User: A phenylalanine on a strand of the target faces the helix of my 64-residue minibinder. The target is the JmjC domain of zebrafish hypoxia-inducible factor 1-alpha inhibitor.

Target sequence: GRVYLQQTLNDTVGRKIVVDFLGFNWNWINKQQAKRNWGPLTSNLLLIGMEGNVTPAHYDEQQNFFAQIKGHKRCILFPPDQFDCLYPYPVHHPCDRQSQVDFENPDYDKFPNFKNAVGYEAVVGPGDVLYIPMYWWHHIESLLNGGETITVNFWYKGAPTPKRIEYPLKA

Starting binder: EEIIMSLKDAIKLALALALQAAEQSNRPTLVETEFEEVYDPDNDDGTRLFKIKSIRAEPVAPLR

A model of the two together, with the target as the first chain:
Amino acid sequence: GRVYLQQTLNDTVGRKIVVDFLGFNWNWINKQQAKRNWGPLTSNLLLIGMEGNVTPAHYDEQQNFFAQIKGHKRCILFPPDQFDCLYPYPVHHPCDRQSQVDFENPDYDKFPNFKNAVGYEAVVGPGDVLYIPMYWWHHIESLLNGGETITVNFWYKGAPTPKRIEYPLKA
Amino acid sequence: EEIIMSLKDAIKLALALALQAAEQSNRPTLVETEFEEVYDPDNDDGTRLFKIKSIRAEPVAPLR
Repeated sequence: GRVYLQQTLNDTVGRKIVVDFLGFNWNWINKQQAKRNWGPLTSNLLLIGMEGNVTPAHYDEQQNFFAQIKGHKRCILFPPDQFDCLYPYPVHHPCDRQSQVDFENPDYDKFPNFKNAVGYEAVVGPGDVLYIPMYWWHHIESLLNGGETITVNFWYKGAPTPKRIEYPLKA
Repeated sequence: EEIIMSLKDAIKLALALALQAAEQSNRPTLVETEFEEVYDPDNDDGTRLFKIKSIRAEPVAPLR
């Protein structure tokens, strides 16, 4: 996998965190990948941001394991079947796979069905891991903690799935 | 029993449980670790150690 930094770190803190994660037990991870017929691990991302940062709501076409290292994040999740409530940008738009709705100040006149969205909430702290399944919408807030927050994502390419299971809803 | 480990090792354990949960369903799951920091007078390299009080995987709760 590839480690990817989103914000500048002091060299000492960033290097130690990267070294610590290089020793992960890849045998178990590879077994999970093979057993579920998932594609390969595509990346490990080290996400470092200041408190108060907000990642706008979006979905990914990969399985995501969101491992929290420092600070707390509030994660708001919606199932894929709430597409009609979340108003994604058009496929050709640079913001493809992102919701047009500003969750912090929703425009209900423009996006009226957003008020019908039914979501899930997790607050992750150090030592926690959140599984965000492929195609699930997520909005993430870095909570106030007096400094930076640190998370590592593990992303796996989803298996080529039969059409009837591409949606989380069963027929 | 007392399980004491670094934060890195606690996260590796939580990740293993999350991957196991993902094997069983496509539902979002939170693996929560409860721990407290412990002092080890023989520890001279500054590594912080934590006593693991519990670790469990639960489906993510509905937003209120």

How do the two fit together?

Advisor: That residue is the target's Phe65. The binder's helix lies across it and the nearby Val129, a binder strand pairs with the target's backbone at Val129 and Tyr131, and the binder's tail runs along target residues Gly119 to Ala122. The effect of each substitution is inferred from a prediction of the interface, so structures and outcomes alike are computed, not measured. Each step is compared with the parent, the best design so far.

User: What does L19Q do in the helix?

Advisor: L19Q is predicted to be harmful. The binder's Leu19 rests against target Gln32 and Phe65, while glutamine keeps Phe65 and trades Gln32 for Gln33. A polar amide is probably a worse cover for the aromatic ring than leucine's hydrocarbon, and leucine stays.

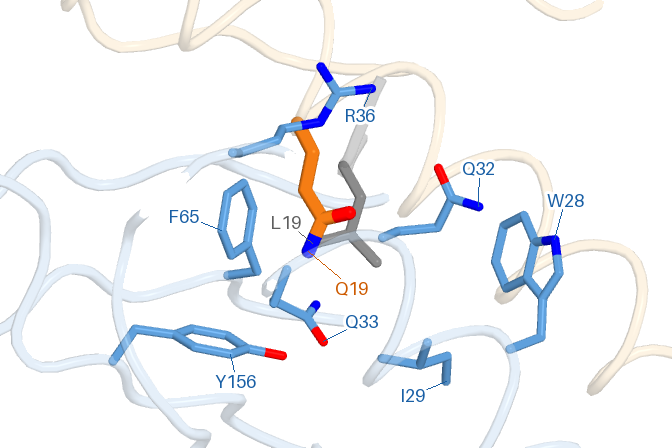
L19Q near target Gln32, Gln33 and Phe65, with the old side chain in gray, the new one in orange and target residues in blue. Only one of the repeated predictions is pictured each time, with dashes for its possible hydrogen bonds; the text counts only contacts that most of the models share.

User: And L63M, in the tail?

Advisor: L63M is computed to be neutral, so it is not adopted. Either residue makes a backbone hydrogen bond with target Gly119 and lies against Gly119, Tyr120 and Glu121. Elsewhere, binder Leu19 gains contact with target Trp38, while binder Ala61 loses its backbone bond to target Glu121.

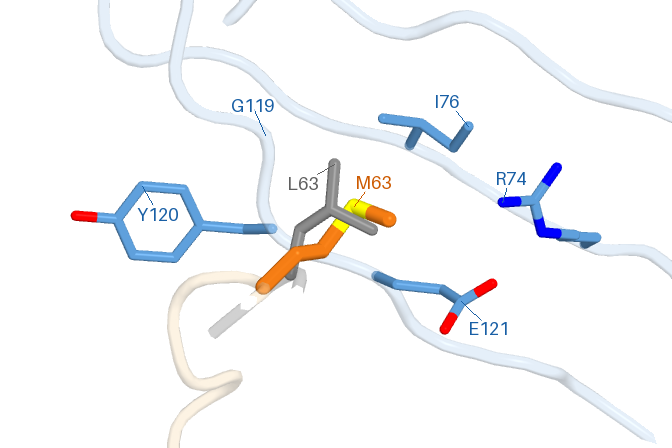
L63M beside target Gly119, Tyr120 and Glu121.

User: What about P62L next door?

Advisor: P62L is predicted to be harmless, with no gain to carry forward. Leucine leans on target Tyr120 just as proline does, which suggests that this contact does not depend on proline's rigid ring.

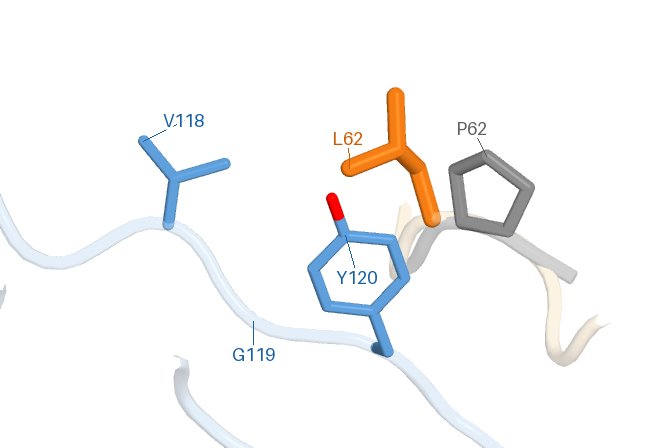
P62L with target Val118, Gly119 and Tyr120.

User: Back in the helix, how does A18M fare?

Advisor: A18M is strongly disfavored by the calculation. Binder Ala18 sits against target Phe65 and Val129. Methionine also reaches the target's Leu130 and Tyr131, but binder Ala22 loses contact with Phe65. The longer side chain likely props the helix away from a surface that alanine lets it approach closely.

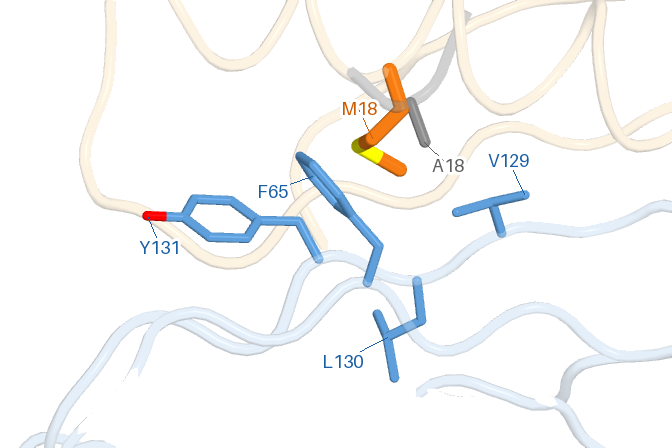
A18M among target Phe65, Val129, Leu130 and Tyr131.

User: What happens with A22V, one turn along?

Advisor: A22V gives a far poorer predicted binder. Valine meets the same target residues as alanine, Trp38, Phe65 and Tyr131, so the contacts alone don't explain the drop. Its branched side chain may crowd this aromatic cluster, and valine is generally less suited to a helix.

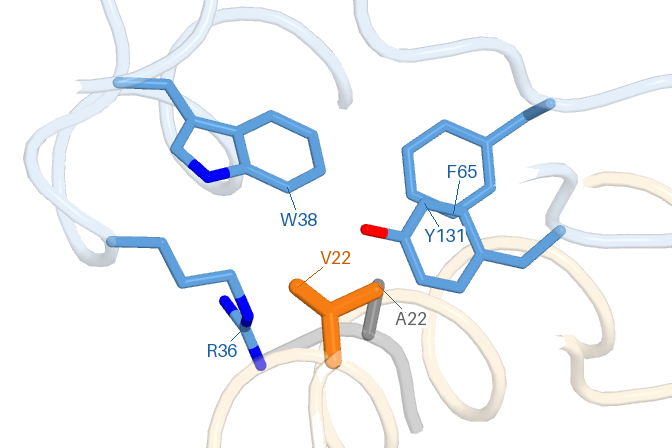
A22V facing target Trp38, Phe65 and Tyr131.

User: And I11V, earlier in the helix?

Advisor: The calculation is indifferent to I11V, and the parent keeps isoleucine. Binder Ile11 nestles against target Phe21, Ile69 and Gly127, whereas the shorter valine only grazes the area around Ile69, Gly127 and Val129. Snug packing seems dispensable here, at least between these similar side chains.

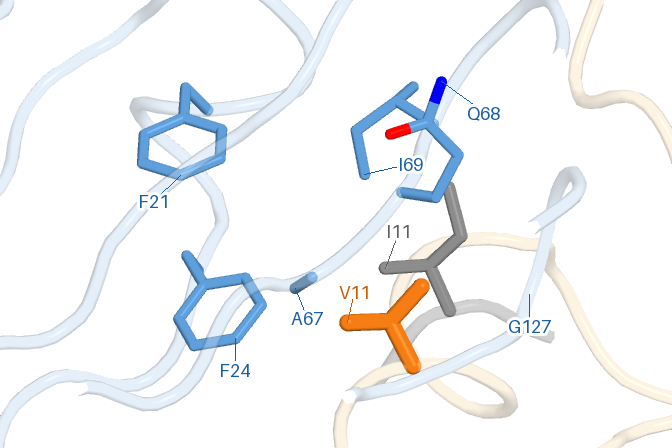
I11V near target Phe21, Ile69 and Gly127.

User: What does A18L do?

Advisor: A18L is computed to be very unfavorable. Like methionine, leucine extends past target Phe65 and Val129 to Leu130 and Tyr131, and binder Ala22 again parts from Phe65. A new hydrogen bond from binder Asn26 to target Tyr131 does not make up the loss. Both results point to a lack of room at position 18.

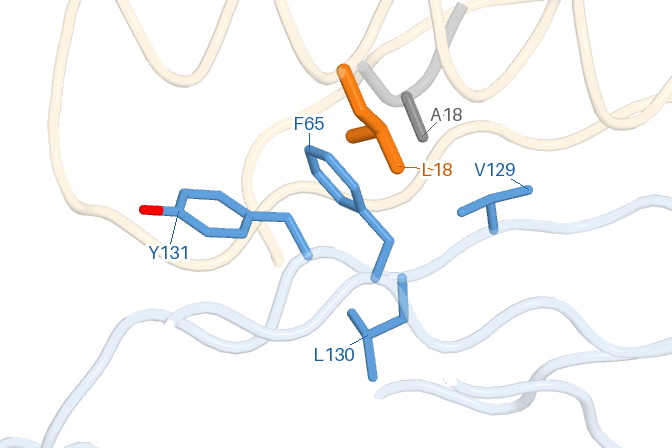
A18L against target Phe65, Val129, Leu130 and Tyr131.

User: How about N26D, in the loop after the helix?

Advisor: N26D is predicted to be helpful, and this design becomes the parent. Binder Asn26 only brushes target Tyr131, Pro133 and Trp136, while Asp26 forms a hydrogen bond to Trp136 through its backbone. Since that bond uses the main chain, aspartate may act by settling the loop in a better position.

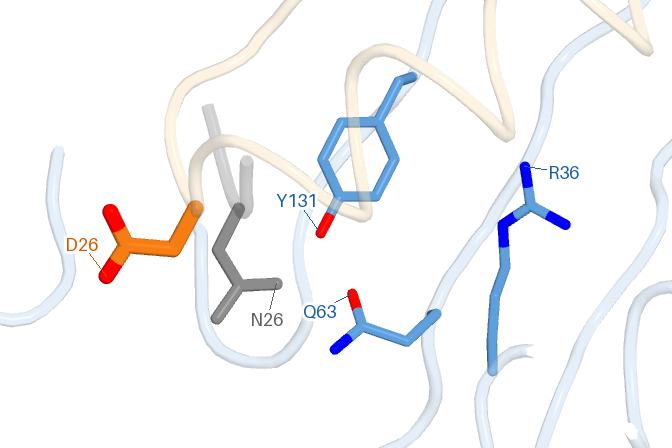
N26D with target Arg36, Gln63 and Tyr131.

User: On that parent, what comes of A14N?

Advisor: The calculation disfavors A14N. Binder Ala14 lies on target Val129. Asparagine keeps that contact and bonds to the backbone of target Gly127, but binder Thr33 loses its own hydrogen bond to that glycine. Although binder Glu32 also gains contact with target Asp128, the new bond appears to come at the expense of an existing one.

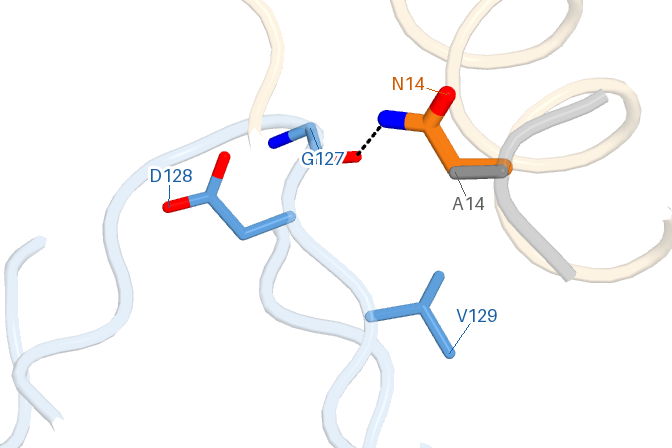
A14N beside target Gly127, Asp128 and Val129.

User: What about L15M?

Advisor: The L15M design is a poorer predicted binder. In the parent, Leu15 fits among target Trp28, Phe65, Val129 and Phe154. Methionine retains both phenylalanines and reaches Ile29, but gives up Trp28 and Val129. Despite new contacts elsewhere, binder Ala18 leaves target Val129, and binder Ala22 leaves target Trp38 and Phe65. Leucine's shape seems to help seat the helix.

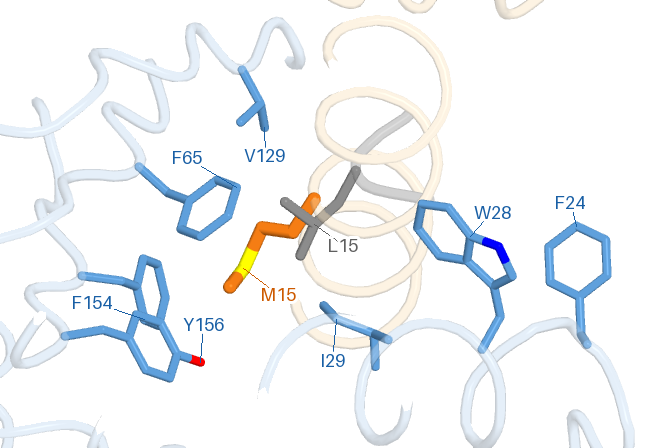
L15M among target Trp28, Ile29, Phe65, Val129 and Phe154.

User: And A16L, right beside it?

Advisor: A16L is predicted to be harmless but no better, so alanine remains. Both side chains touch target Trp28. This position probably lies at the rim of the interface, where extra bulk has somewhere to go.

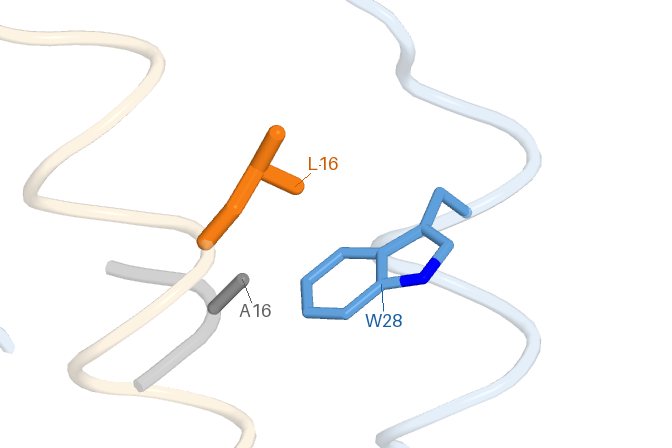
A16L next to target Trp28.

User: What does A61K do in the tail?

Advisor: A61K makes no real difference to the prediction and is not kept. The backbone hydrogen bond with target Glu121 persists, but lysine forms no salt bridge with that glutamate, and binder Pro62 slips off target Tyr120. Position 61 appears to work through its main chain.

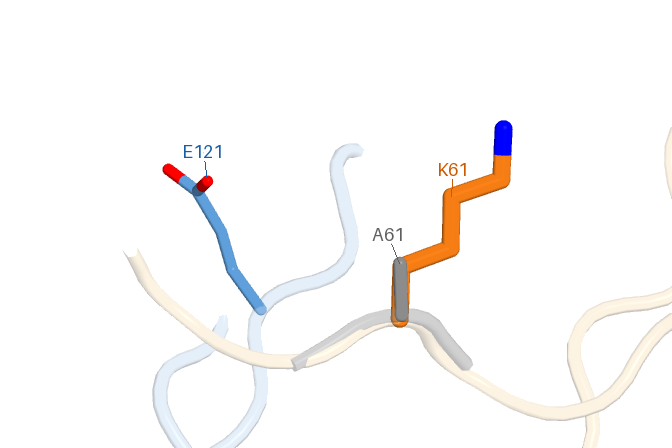
A61K alongside target Glu121.

User: How does A14Q turn out?

Advisor: A14Q is predicted to be very harmful. Glutamine bonds to the backbone of target Gly127, as asparagine does, but loses alanine's contact with target Val129. With both amides doing worse, a small nonpolar side chain seems worth more here than an added hydrogen bond.

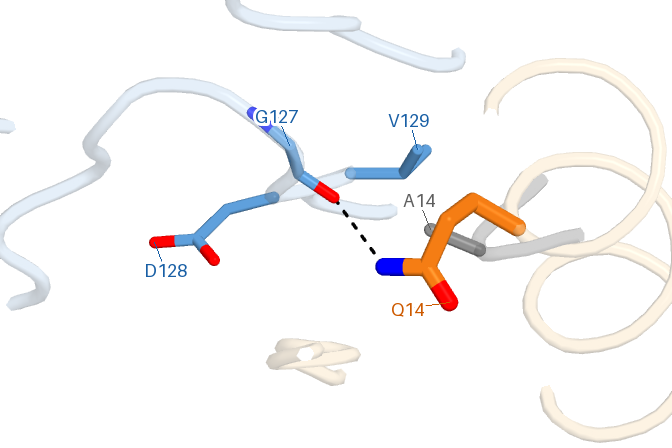
A14Q near target Gly127, Asp128 and Val129.

User: What about A10I, toward the start of the helix?

Advisor: A10I is favored by the calculation and joins N26D in the parent. Binder Ala10 has no consistent contact with the target, and isoleucine only skims target Gly127, so local packing hardly explains the gain. Farther away, target Arg36 trades a salt bridge with binder Glu23 for one with binder Asp26, and bonds to the backbone of binder Ala22. A subtle shift of the helix might be responsible.

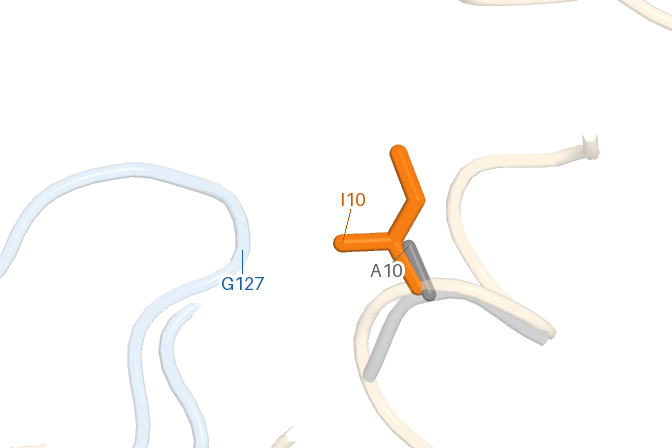
A10I with target Gly127.

User: And T29V, on the binder's strand?

Advisor: T29V is computed to be neutral, leaving the parent as it is. Threonine and valine both pair with target Tyr131 backbone to backbone. They share a branched shape that suits strands, and the hydroxyl appears unnecessary.

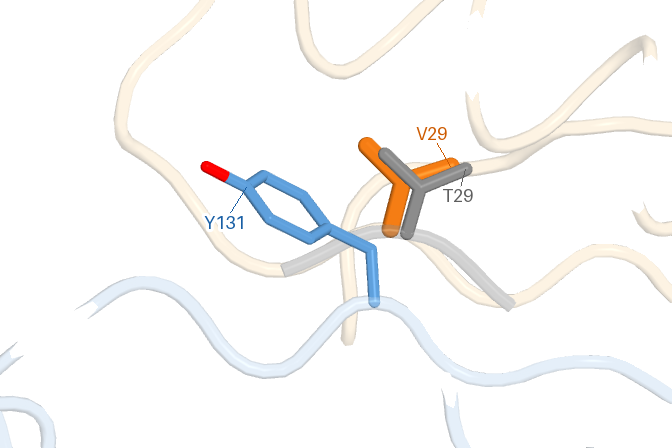
T29V beside target Tyr131.

User: What does L63M do on this parent?

Advisor: Once more, L63M is predicted to be harmless without earning a place. Methionine preserves leucine's contacts with target Gly119, Tyr120 and Glu121. Binder Lys8 and Leu15 pick up target Gly23 and Trp28 respectively, while the binder's Asp26 salt bridge and Ala61 backbone bond disappear. These changes may roughly cancel.

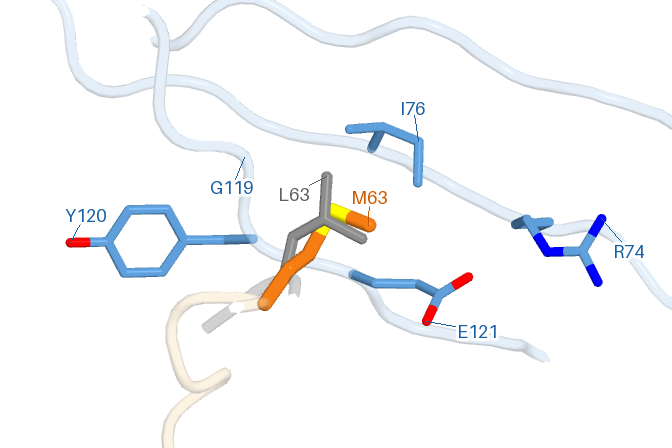
L63M against target Gly119, Tyr120 and Glu121.

User: And A22V in this background?

Advisor: A22V is computed to be unfavorable, though less severely than before. Valine still meets target Trp38, Phe65 and Tyr131 but lacks alanine's backbone bond to target Arg36. That arginine turns from binder Asp26 to binder Leu19 and Glu23, and binder Ala18 loses target Val129. Crowding would fit the result on both parents.

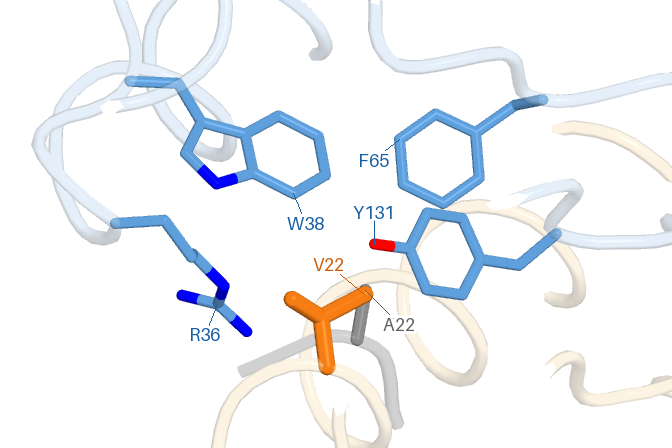
A22V among target Arg36, Trp38, Phe65 and Tyr131.

User: What is the effect of Q20E in the helix?

Advisor: Q20E is neither favored nor disfavored by the calculation, so glutamine stays. Binder Gln20 makes no lasting target contact, and glutamate only just reaches target Arg36. The arginine loses its links to binder Ala22 and Asp26 with no clear penalty, a reason not to give those links too much credit.

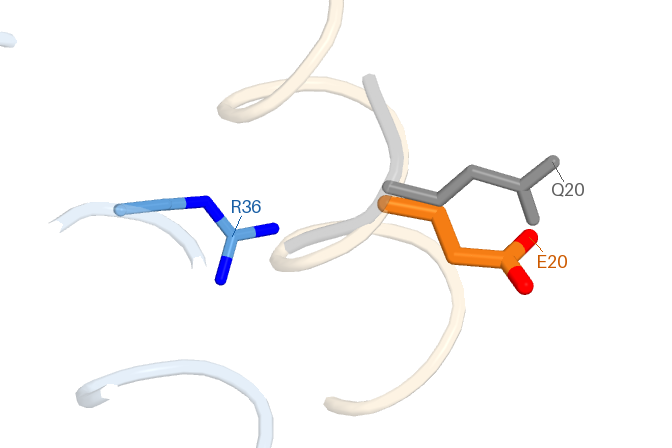
Q20E near target Arg36.

User: Which design comes out best, and what does this target want from a binder?

Advisor: The best design carries N26D and A10I. It is a better predicted binder than the starting design, and its interface is modelled with confidence.

Best design: EEIIMSLKDIIKLALALALQAAEQSDRPTLVETEFEEVYDPDNDDGTRLFKIKSIRAEPVAPLR

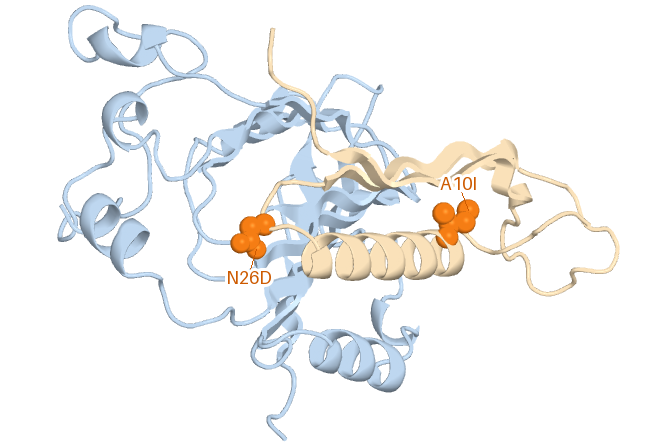
The whole complex, with the target in pale blue, the binder in pale orange and the A10I and N26D side chains as orange spheres.

The predictions favor a helix lying close against the target's Phe65, Val129, Trp38 and Tyr131. On the binder, that means small alanines at 14, 18 and 22, with hydrophobic leucines at 15 and 19. They also favor isoleucine at 10 and aspartate at 26, though the reasons are less certain.

Backbone hydrogen bonds extend the modelled interface, joining binder Thr29 and Val31 to target Tyr131 and Val129, and binder Ala61 and Leu63 to target Glu121 and Gly119. The substitutions tried at binder positions 29 and 61 to 63 are tolerated, as are those at 11, 16 and 20.

The changes to avoid, by these predictions, are extra bulk at binder positions 18 and 22, polar amides at 14 and 19, and methionine at 15. On this closely fitted face, touching more target residues or adding a hydrogen bond can still give a poorer predicted binder.